Side-chain swaps in a nanobody against a DUF2283 protein

The target was a DUF2283 domain-containing protein from Bacillaceae.

Target sequence: METRYKAIAVNEKDLFVSVYCNYVNLSDAKSAYQEDKDDSIVIEMTNNENRIGAVCIGIDEAERIALALLNISNSIKY

Starting nanobody, numbered sequentially along the chain: QVQLVESGGGLVQAGDSLRVSCAGSGFTFSLLDLGWFRQAPGKEREFVASIFFSGRIYYADSVRGRFTISRDNAESMMYLQMNSLKPEDTAVYYCAATSKSDDDYDDPKKYAYWGQGTQVTVSS

Computed backbone of the complex, before any changes:
């Protein structure tokens, strides 16, 4: 799996939403999770490579967001 | 424009503690990755500590366990608490900041904004 996924905003040139792991190494992310730090997911917005908004969330919340995105997408497609 | 101003430097004796501060303005402070670097006379600027916007903290091996970095986003402040100071810690301490999301935490070239520095002198 890529360590960073980046999606461009509709009708924009340099405005992106990115998702990635808060930790450089996967082993550190696993250790933090086992220690109940659950802070491994970053969702950020950048303009011209500069951060203009961001949140750090846990894996459980990230999974809920992913499911919501899929439900919305599938409801529109199908 | 981001502006950074350090304060709190001074002359102390070995074994003492000292806290240096960095006041930020001109950008959303909570979105910045922040760092402390230091430079002794005749040496290259070296990494001391960093704290990412997300709360991740990194230290140079030479200061781990003695120094504590923190930030207060509400007041737009970063702090470096320096305990058990040694003469080898004598340097000008610089605060640094960047909004770039892929920055290498210990490379000074990645930081876009720098303060003017504050002198810390540790006597024997």
């Amino acid at each position: 799996m890529e360590t960073r996924y980046k999606a461009i905003a509709v009708n924009e040139k340099d405005l992106f939403v990115s998702v990635y792991c808060n930790y450089v190494n996967l082993s550190d992310a696993k250790s933090a999770y086992q220690e109940d730090k659950d802070d491994s997911i970053v969702i950020e917005m950048t303009n011209n490579e500069n951060r203009i908004g961001a949140v750090c969330i846990g894996i459980d919340e990230a999974e809920r967001i992913a499911l919501a995105l899929l439900n919305i997408s599938n409801s529109i497609k199908y | 424009q981001v502006q950074l101003v350090e304060s709190g430097g001074g002359l102390v004796q070995a074994g003492d503690s000292l806290r240096v501060s960095c006041a930020g303005s001109g950008f959303t402070f909570s979105l910045l990755d922040l760092g402390w670097f230091r430079q002794a006379p005749g040496k290259e600027r070296e990494f001391v500590a960093s704290i990412f916007f997300s709360g991740r903290i990194y230290y140079a091996d030479s200061v781990r366990g003695r120094f504590t970095i923190s930030r207060d986003n509400a007041e737009s402040m970063m702090y470096l608490q320096m305990n058990s100071l040694k003469p080898e810690d004598t340097a000008v301490y610089y605060c640094a900041a960047t909004s770039k999301s892929d920055d290498d935490y210990d490379d000074p070239k990645k930081y876009a904004y720098w303060g003017q520095g504050t002198q810390v002198t540790v006597s024997s």

Every structure and every effect on binding described here came from computation rather than experiment.

Round 1. D33N removed the charge from a CDR1 aspartate that formed a salt bridge with target Arg51. Computed binding stayed about level, and the starting design remained the reference, the best design so far. Asn33 only grazed Arg51, suggesting that the salt bridge contributed little on balance.

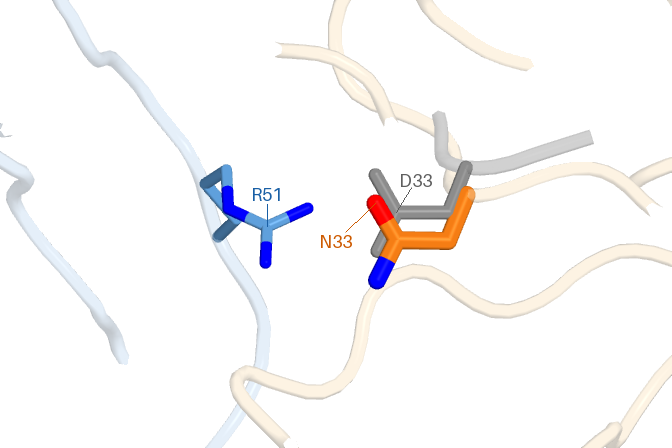
D33N beside target Arg51, with the old side chain in gray, the new one in orange and the target in blue. Dashes in these pictures mark polar contacts in a single prediction; only those that persist from model to model count as bonds in the text.

Round 2. D102Y placed an aromatic ring at a CDR3 position with no steady target contact. The predicted effect was neutral, and the swap was dropped. Tyr102 merely brushed target Glu49, probably burying too little surface to matter.

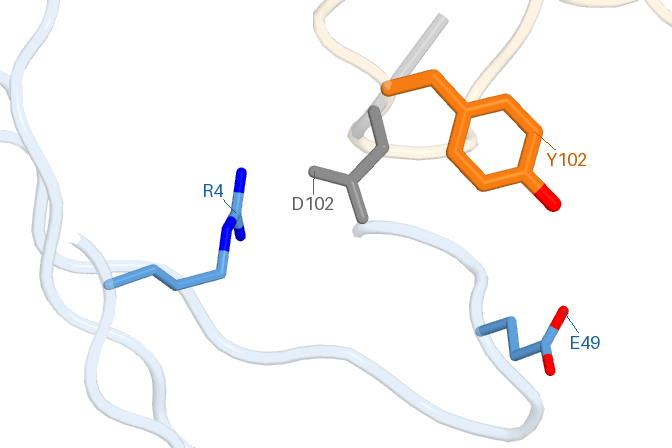
D102Y with target Arg4 and Glu49.

Round 3. S54T/R56V altered CDR2, where Ser54 hydrogen-bonded to target Asn22 and Arg56 lay against target Asn22 and Tyr23. The variant outperformed the reference in silico and replaced it. Thr54 kept the hydrogen bond and, with its extra methyl group, packed against target Asn22 and Cys56, while Val56 still touched Tyr23. Binder Tyr58 and Tyr105 also gained contact with target Val24. A closer fit may explain the gain, though neither swap could be credited alone.

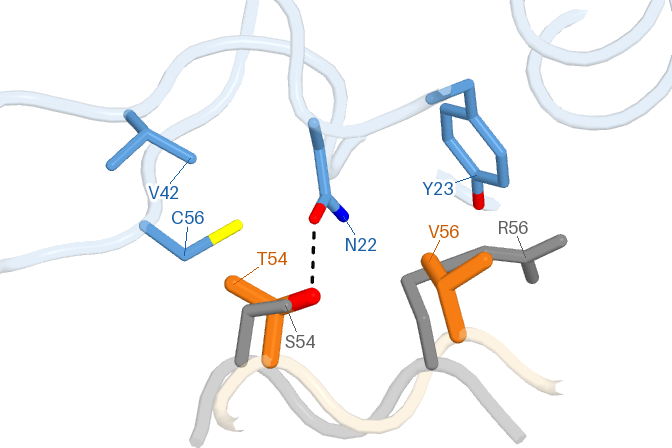
S54T/R56V with target Asn22, Tyr23, Val42 and Cys56.

Round 4. L31V/T54N replaced that threonine along with CDR1 Leu31, which lay across target Arg51, Ile52 and Gly53 and made a backbone hydrogen bond to Arg51. Computed binding went down sharply. The complex could not be modelled reliably, leaving no contacts to interpret, although a shorter valine and a more polar asparagine could each have spoiled close packing.

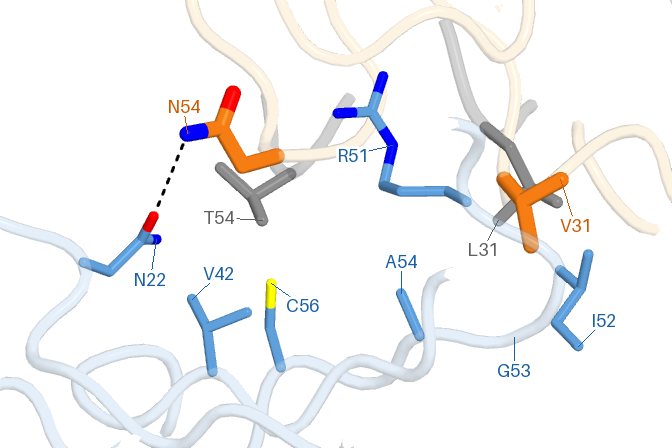
L31V/T54N with target Asn22, Arg51, Ile52, Gly53 and Cys56.

Round 5. F53T/S101G shrank CDR2 Phe53, which rested on target Val42, Arg51 and Ala54, and CDR3 Ser101, which hydrogen-bonded to target Glu44. This was a far poorer predicted binder, with no dependable placement on the target. Giving up a large nonpolar ring and a bonding hydroxyl together plausibly removed too much of the interface.

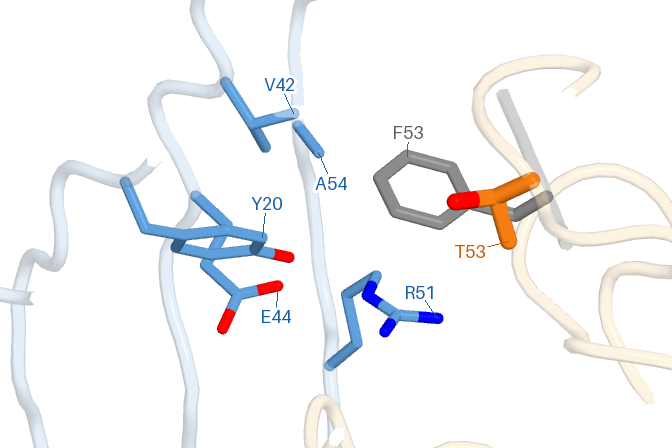
F53T laid onto the earlier design's pose, with target Val42, Glu44, Arg51 and Ala54.

Round 6. F53Y/D103E added a hydroxyl to the same ring and lengthened CDR3 Asp103, which touched target Val24. The pair was predicted to diminish binding. Tyr53 hydrogen-bonded to target Tyr20 and Glu44 but lost Val42, and Glu103 scarcely reached Val24. The new hydrogen bonds apparently did not repay the lost packing.

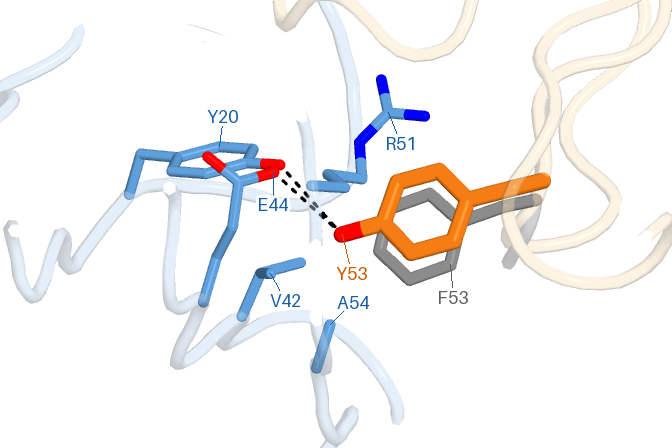
F53Y with target Tyr20, Val42, Glu44, Arg51 and Ala54.

Round 7. L31F/F52L enlarged Leu31, on target Arg51 to Gly53, and trimmed CDR2 Phe52, then only skimming target Val24. The variant underperformed in silico by a wide margin and gave no trustworthy pose. Both a smaller and a larger residue at position 31 had now accompanied steep losses, hinting at a need for leucine's shape, but neither was tested alone.

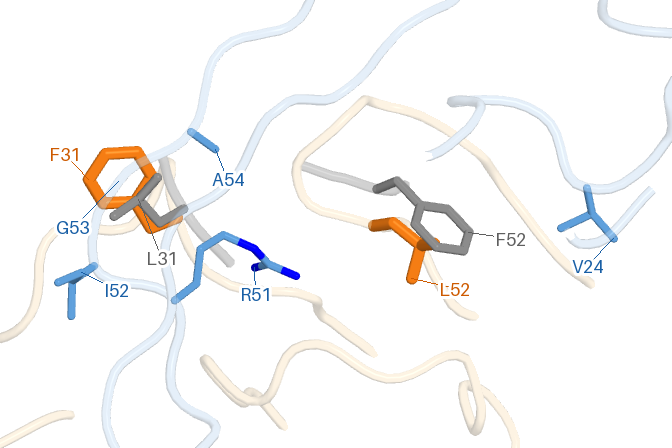
L31F/F52L with target Val24, Arg51, Ile52 and Gly53.

Round 8. D103Y exchanged the CDR3 aspartate touching target Val24 for tyrosine. Computed binding went up, and this design became the reference. Tyr103 packed against target Met1, Tyr20, Tyr23 and Val24 and hydrogen-bonded to the backbone of Met1 and Cys21. Unlike the tyrosine tried at position 102, it seemed to find both a surface for its ring and partners for hydrogen bonding.

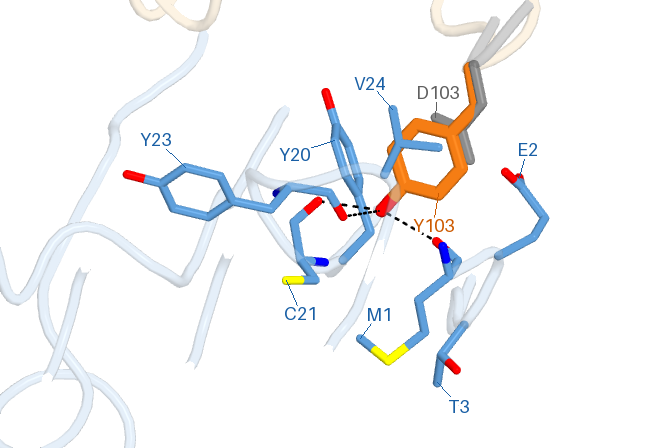
D103Y with target Met1, Tyr20, Cys21, Tyr23 and Val24.

Round 9. A112D introduced a charge at a CDR3 alanine that had no lasting contact with the target. Predicted binding was essentially unchanged, so the reference stood. Asp112 found no partner either, consistent with a position outside the interface.

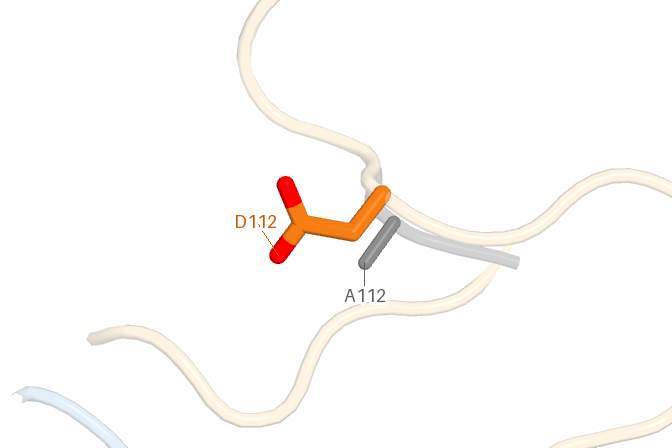
A112D, with no target residue near enough to draw.

Round 10. Y58W/S99A changed CDR2 Tyr58, which leaned on target Val24 and hydrogen-bonded to its backbone, and CDR3 Ser99, which bonded to target Asn50 and, backbone to backbone, Arg51. The predicted effect was negative. Trp58 still touched Val24, and Ala99 touched Asn50 and kept the backbone bond, but the other hydrogen bonds disappeared. Binder Phe52, by now settled against Val24, lost that contact, as did Tyr105, perhaps because tryptophan crowded them.

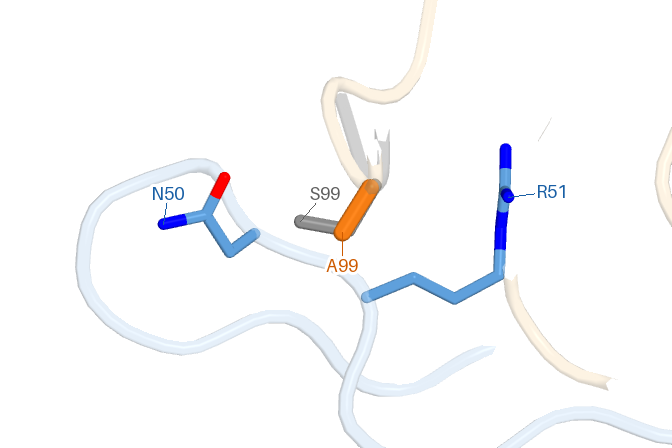
S99A with target Asn50 and Arg51.

Round 11. F52L/Y58K replaced both CDR2 rings lying against target Val24. Computed binding fell steeply. Lys58 formed a salt bridge with target Asp28, but Leu52 lost steady contact, binder Tyr105 left Val24, and binder Phe53 left target Val42. A new charge pair appeared to be a poor substitute for the aromatic cluster.

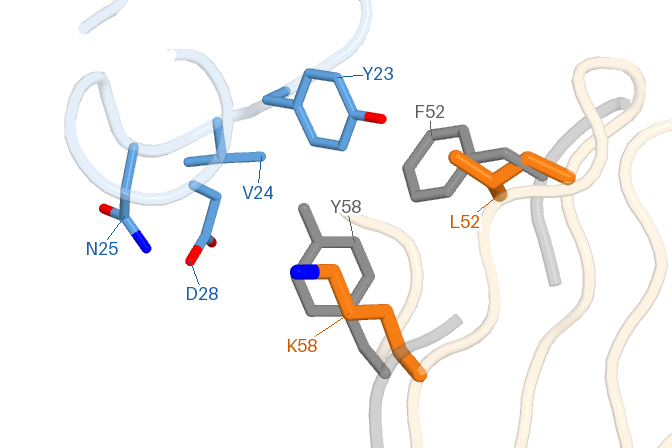
F52L/Y58K with target Tyr23, Val24, Asn25 and Asp28.

Round 12. T54S/Y103D restored two starting residues, replacing Thr54, on target Asn22 and Cys56, and Tyr103, on the patch around target Tyr20 and Val24. The result was a poorer predicted binder. Ser54 retained only the hydrogen bond to Asn22, and Asp103 only the contact with Val24, supporting the idea that packing drove the earlier gains.

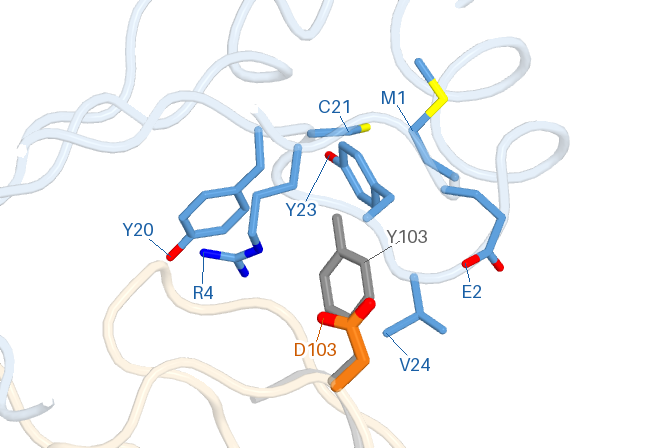
Y103D with target Met1, Tyr20, Cys21, Tyr23 and Val24.

Round 13. T54N/Y103D removed the same two side chains, this time setting asparagine beside target Asn22 and Cys56. The predicted effect was strongly negative, and no reliable pose emerged. Since this variant differed from the previous one only at position 54, asparagine seemed less acceptable there than serine. It might therefore also have contributed to the loss in round 4.

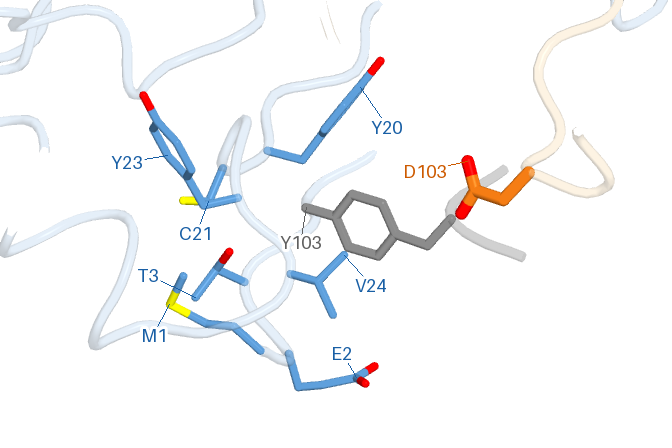
Y103D with target Met1 to Thr3, Tyr20, Cys21, Tyr23 and Val24.

Round 14. S99L/D102S changed Ser99, hydrogen-bonded to target Asn50 and Arg51, and Asp102, which had no stable partner. The pair was predicted to boost binding and entered the reference. Leu99 kept the backbone bond to Arg51 and traded the Asn50 hydrogen bond for packing against both residues. Ser102 remained unengaged, so the contacts pointed toward leucine, although the swaps were not separated.

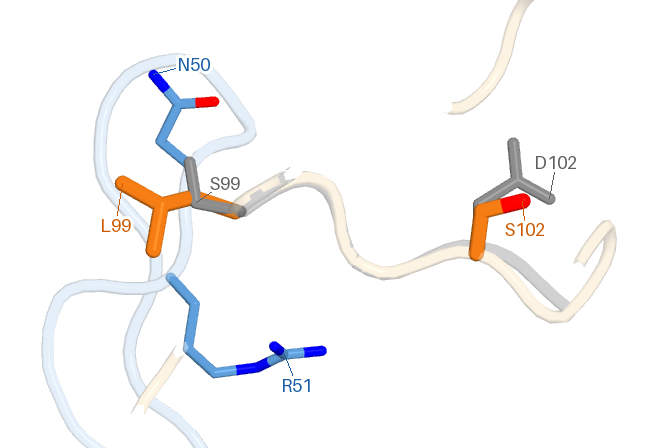
S99L/D102S with target Asn50 and Arg51.

Round 15. L99M/Y103K replaced that leucine and Tyr103, which at this stage lay on target Tyr20 and Val24 and bonded to the Cys21 backbone. The variant underperformed in silico. Met99 held only the backbone bond, Lys103 touched only Val24, and binder Phe53 lost target Val42. The flexible chains probably covered these surfaces less well than a branched chain and a ring.

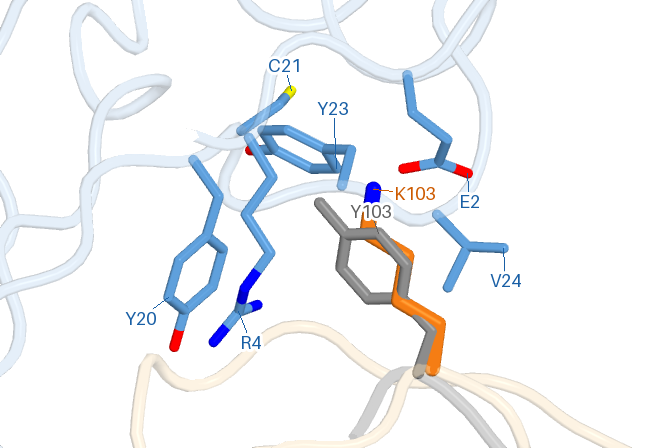
Y103K with target Tyr20, Cys21, Tyr23 and Val24.

Round 16. L32S/A112D paired a swap at CDR1 Leu32, in marginal contact with target Arg51, with another at the noncontacting Ala112. Computed binding rose, and both were carried forward. Neither position gained contacts, though binder Lys100 now packed against target Glu49. A112D alone had been neutral in an earlier design, which implicated L32S or the combination, but the contacts offered no clear mechanism.

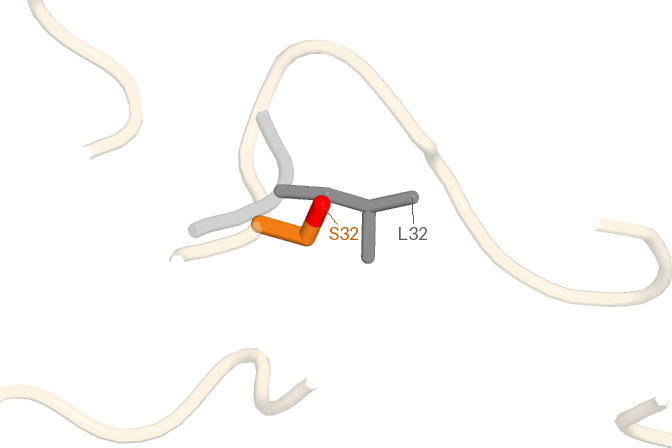
L32S, with no target residue close enough to show.

Round 17. F53Y/Y105F added a hydroxyl to Phe53, on target Val42, Arg51 and Ala54, and took one from CDR3 Tyr105, on target Val24. This made a poorer predicted binder. Both rings kept their partners, so the contacts did not explain the loss. Both variants carrying Tyr53 had fallen short, possibly reflecting the cost of burying its hydroxyl, but each included a second swap.

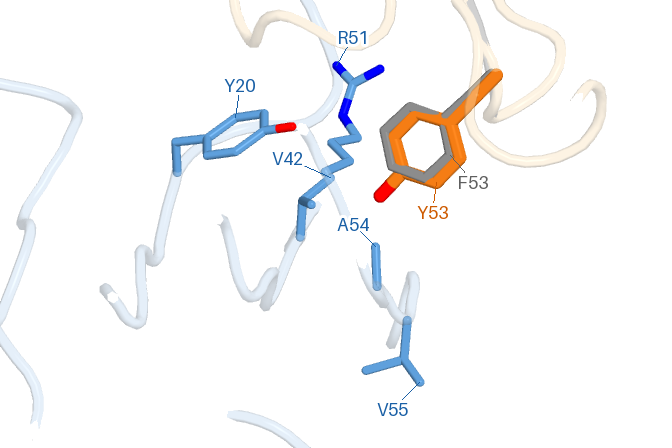
F53Y with target Tyr20, Val42, Arg51 and Ala54.

Round 18. T54Q lengthened the residue that hydrogen-bonded to target Asn22 and nestled against it and Cys56. Computed binding went down, even though Gln54 preserved those contacts and added a bond to the Asn22 backbone. Immobilizing a longer polar chain may have cost more than the bond returned, in keeping with a site suited to compact threonine.

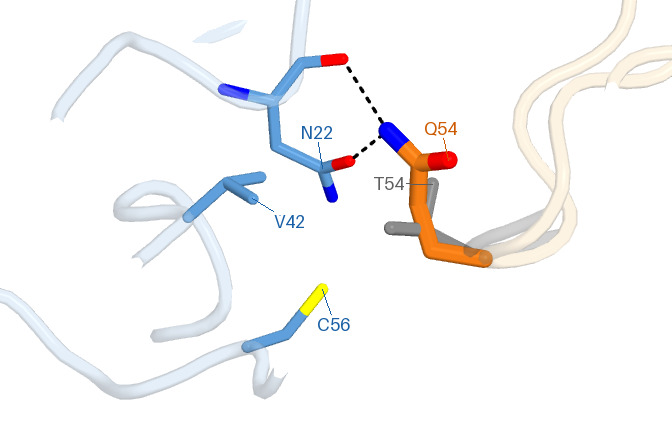
T54Q with target Asn22, Val42 and Cys56.

Round 19. V56K/S101G changed Val56, against target Tyr23, and Ser101, now hydrogen-bonded to target Arg4 and Glu44. The swaps were predicted to diminish binding. Lys56 packed against target Asn22 and Tyr23, hydrogen-bonded to Tyr23 and formed a salt bridge with Asp39. However, Gly101 lost both of serine's bonds, and binder Phe52 slipped off target Val24. Those losses, perhaps with a looser CDR3, seemed to outweigh the additions.

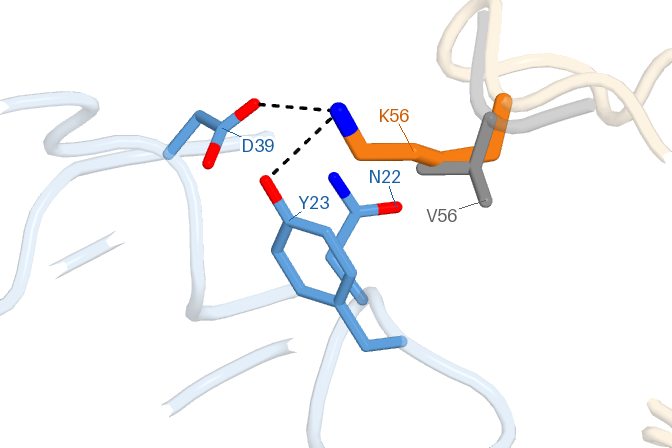
V56K with target Asn22, Tyr23 and Asp39.

The best design was the reference from round 16, carrying L32S/S54T/R56V/S99L/D102S/D103Y/A112D. It was a far better predicted binder than the starting nanobody, with a confidently modelled interface.

Final sequence: QVQLVESGGGLVQAGDSLRVSCAGSGFTFSLSDLGWFRQAPGKEREFVASIFFTGVIYYADSVRGRFTISRDNAESMMYLQMNSLKPEDTAVYYCAATLKSSYDYDDPKKYDYWGQGTQVTVSS

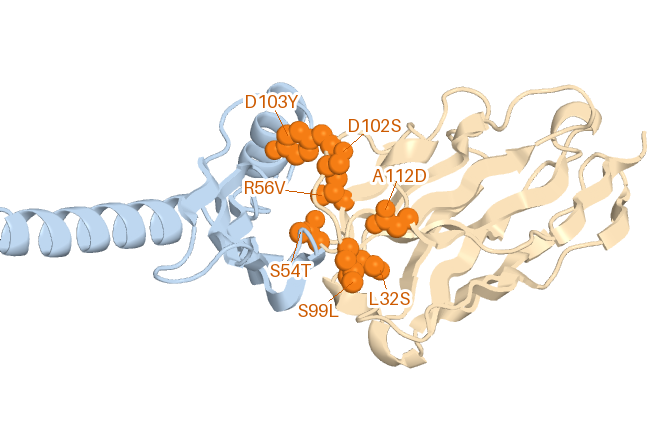
The final complex, with the target in pale blue, the binder in pale orange and the changed side chains as orange spheres.

Overall, the predictions favored close packing on two parts of the target. Around target Arg51, they favored nonpolar binder side chains: Leu31 along Arg51 to Gly53, Phe53 over Val42 and Ala54, and Leu99 against Asn50, with the hydroxyl of binder Ser101 bonding to Arg4 and Glu44. Along target Tyr20 to Val24, they favored aromatic rings at binder positions 52, 58, 103 and 105, including tyrosines at 58 and 103 that reached the target backbone, beside compact Thr54 and Val56. Binder positions 33, 102 and 112 tolerated the swaps tried.

The predictions argued against amide side chains at position 54 and, on the evidence of paired swaps, against replacing Leu31 or Phe53, thinning the aromatic cluster or putting glycine at 101. New salt bridges and hydrogen bonds did not improve computed binding when existing packing was lost along the way.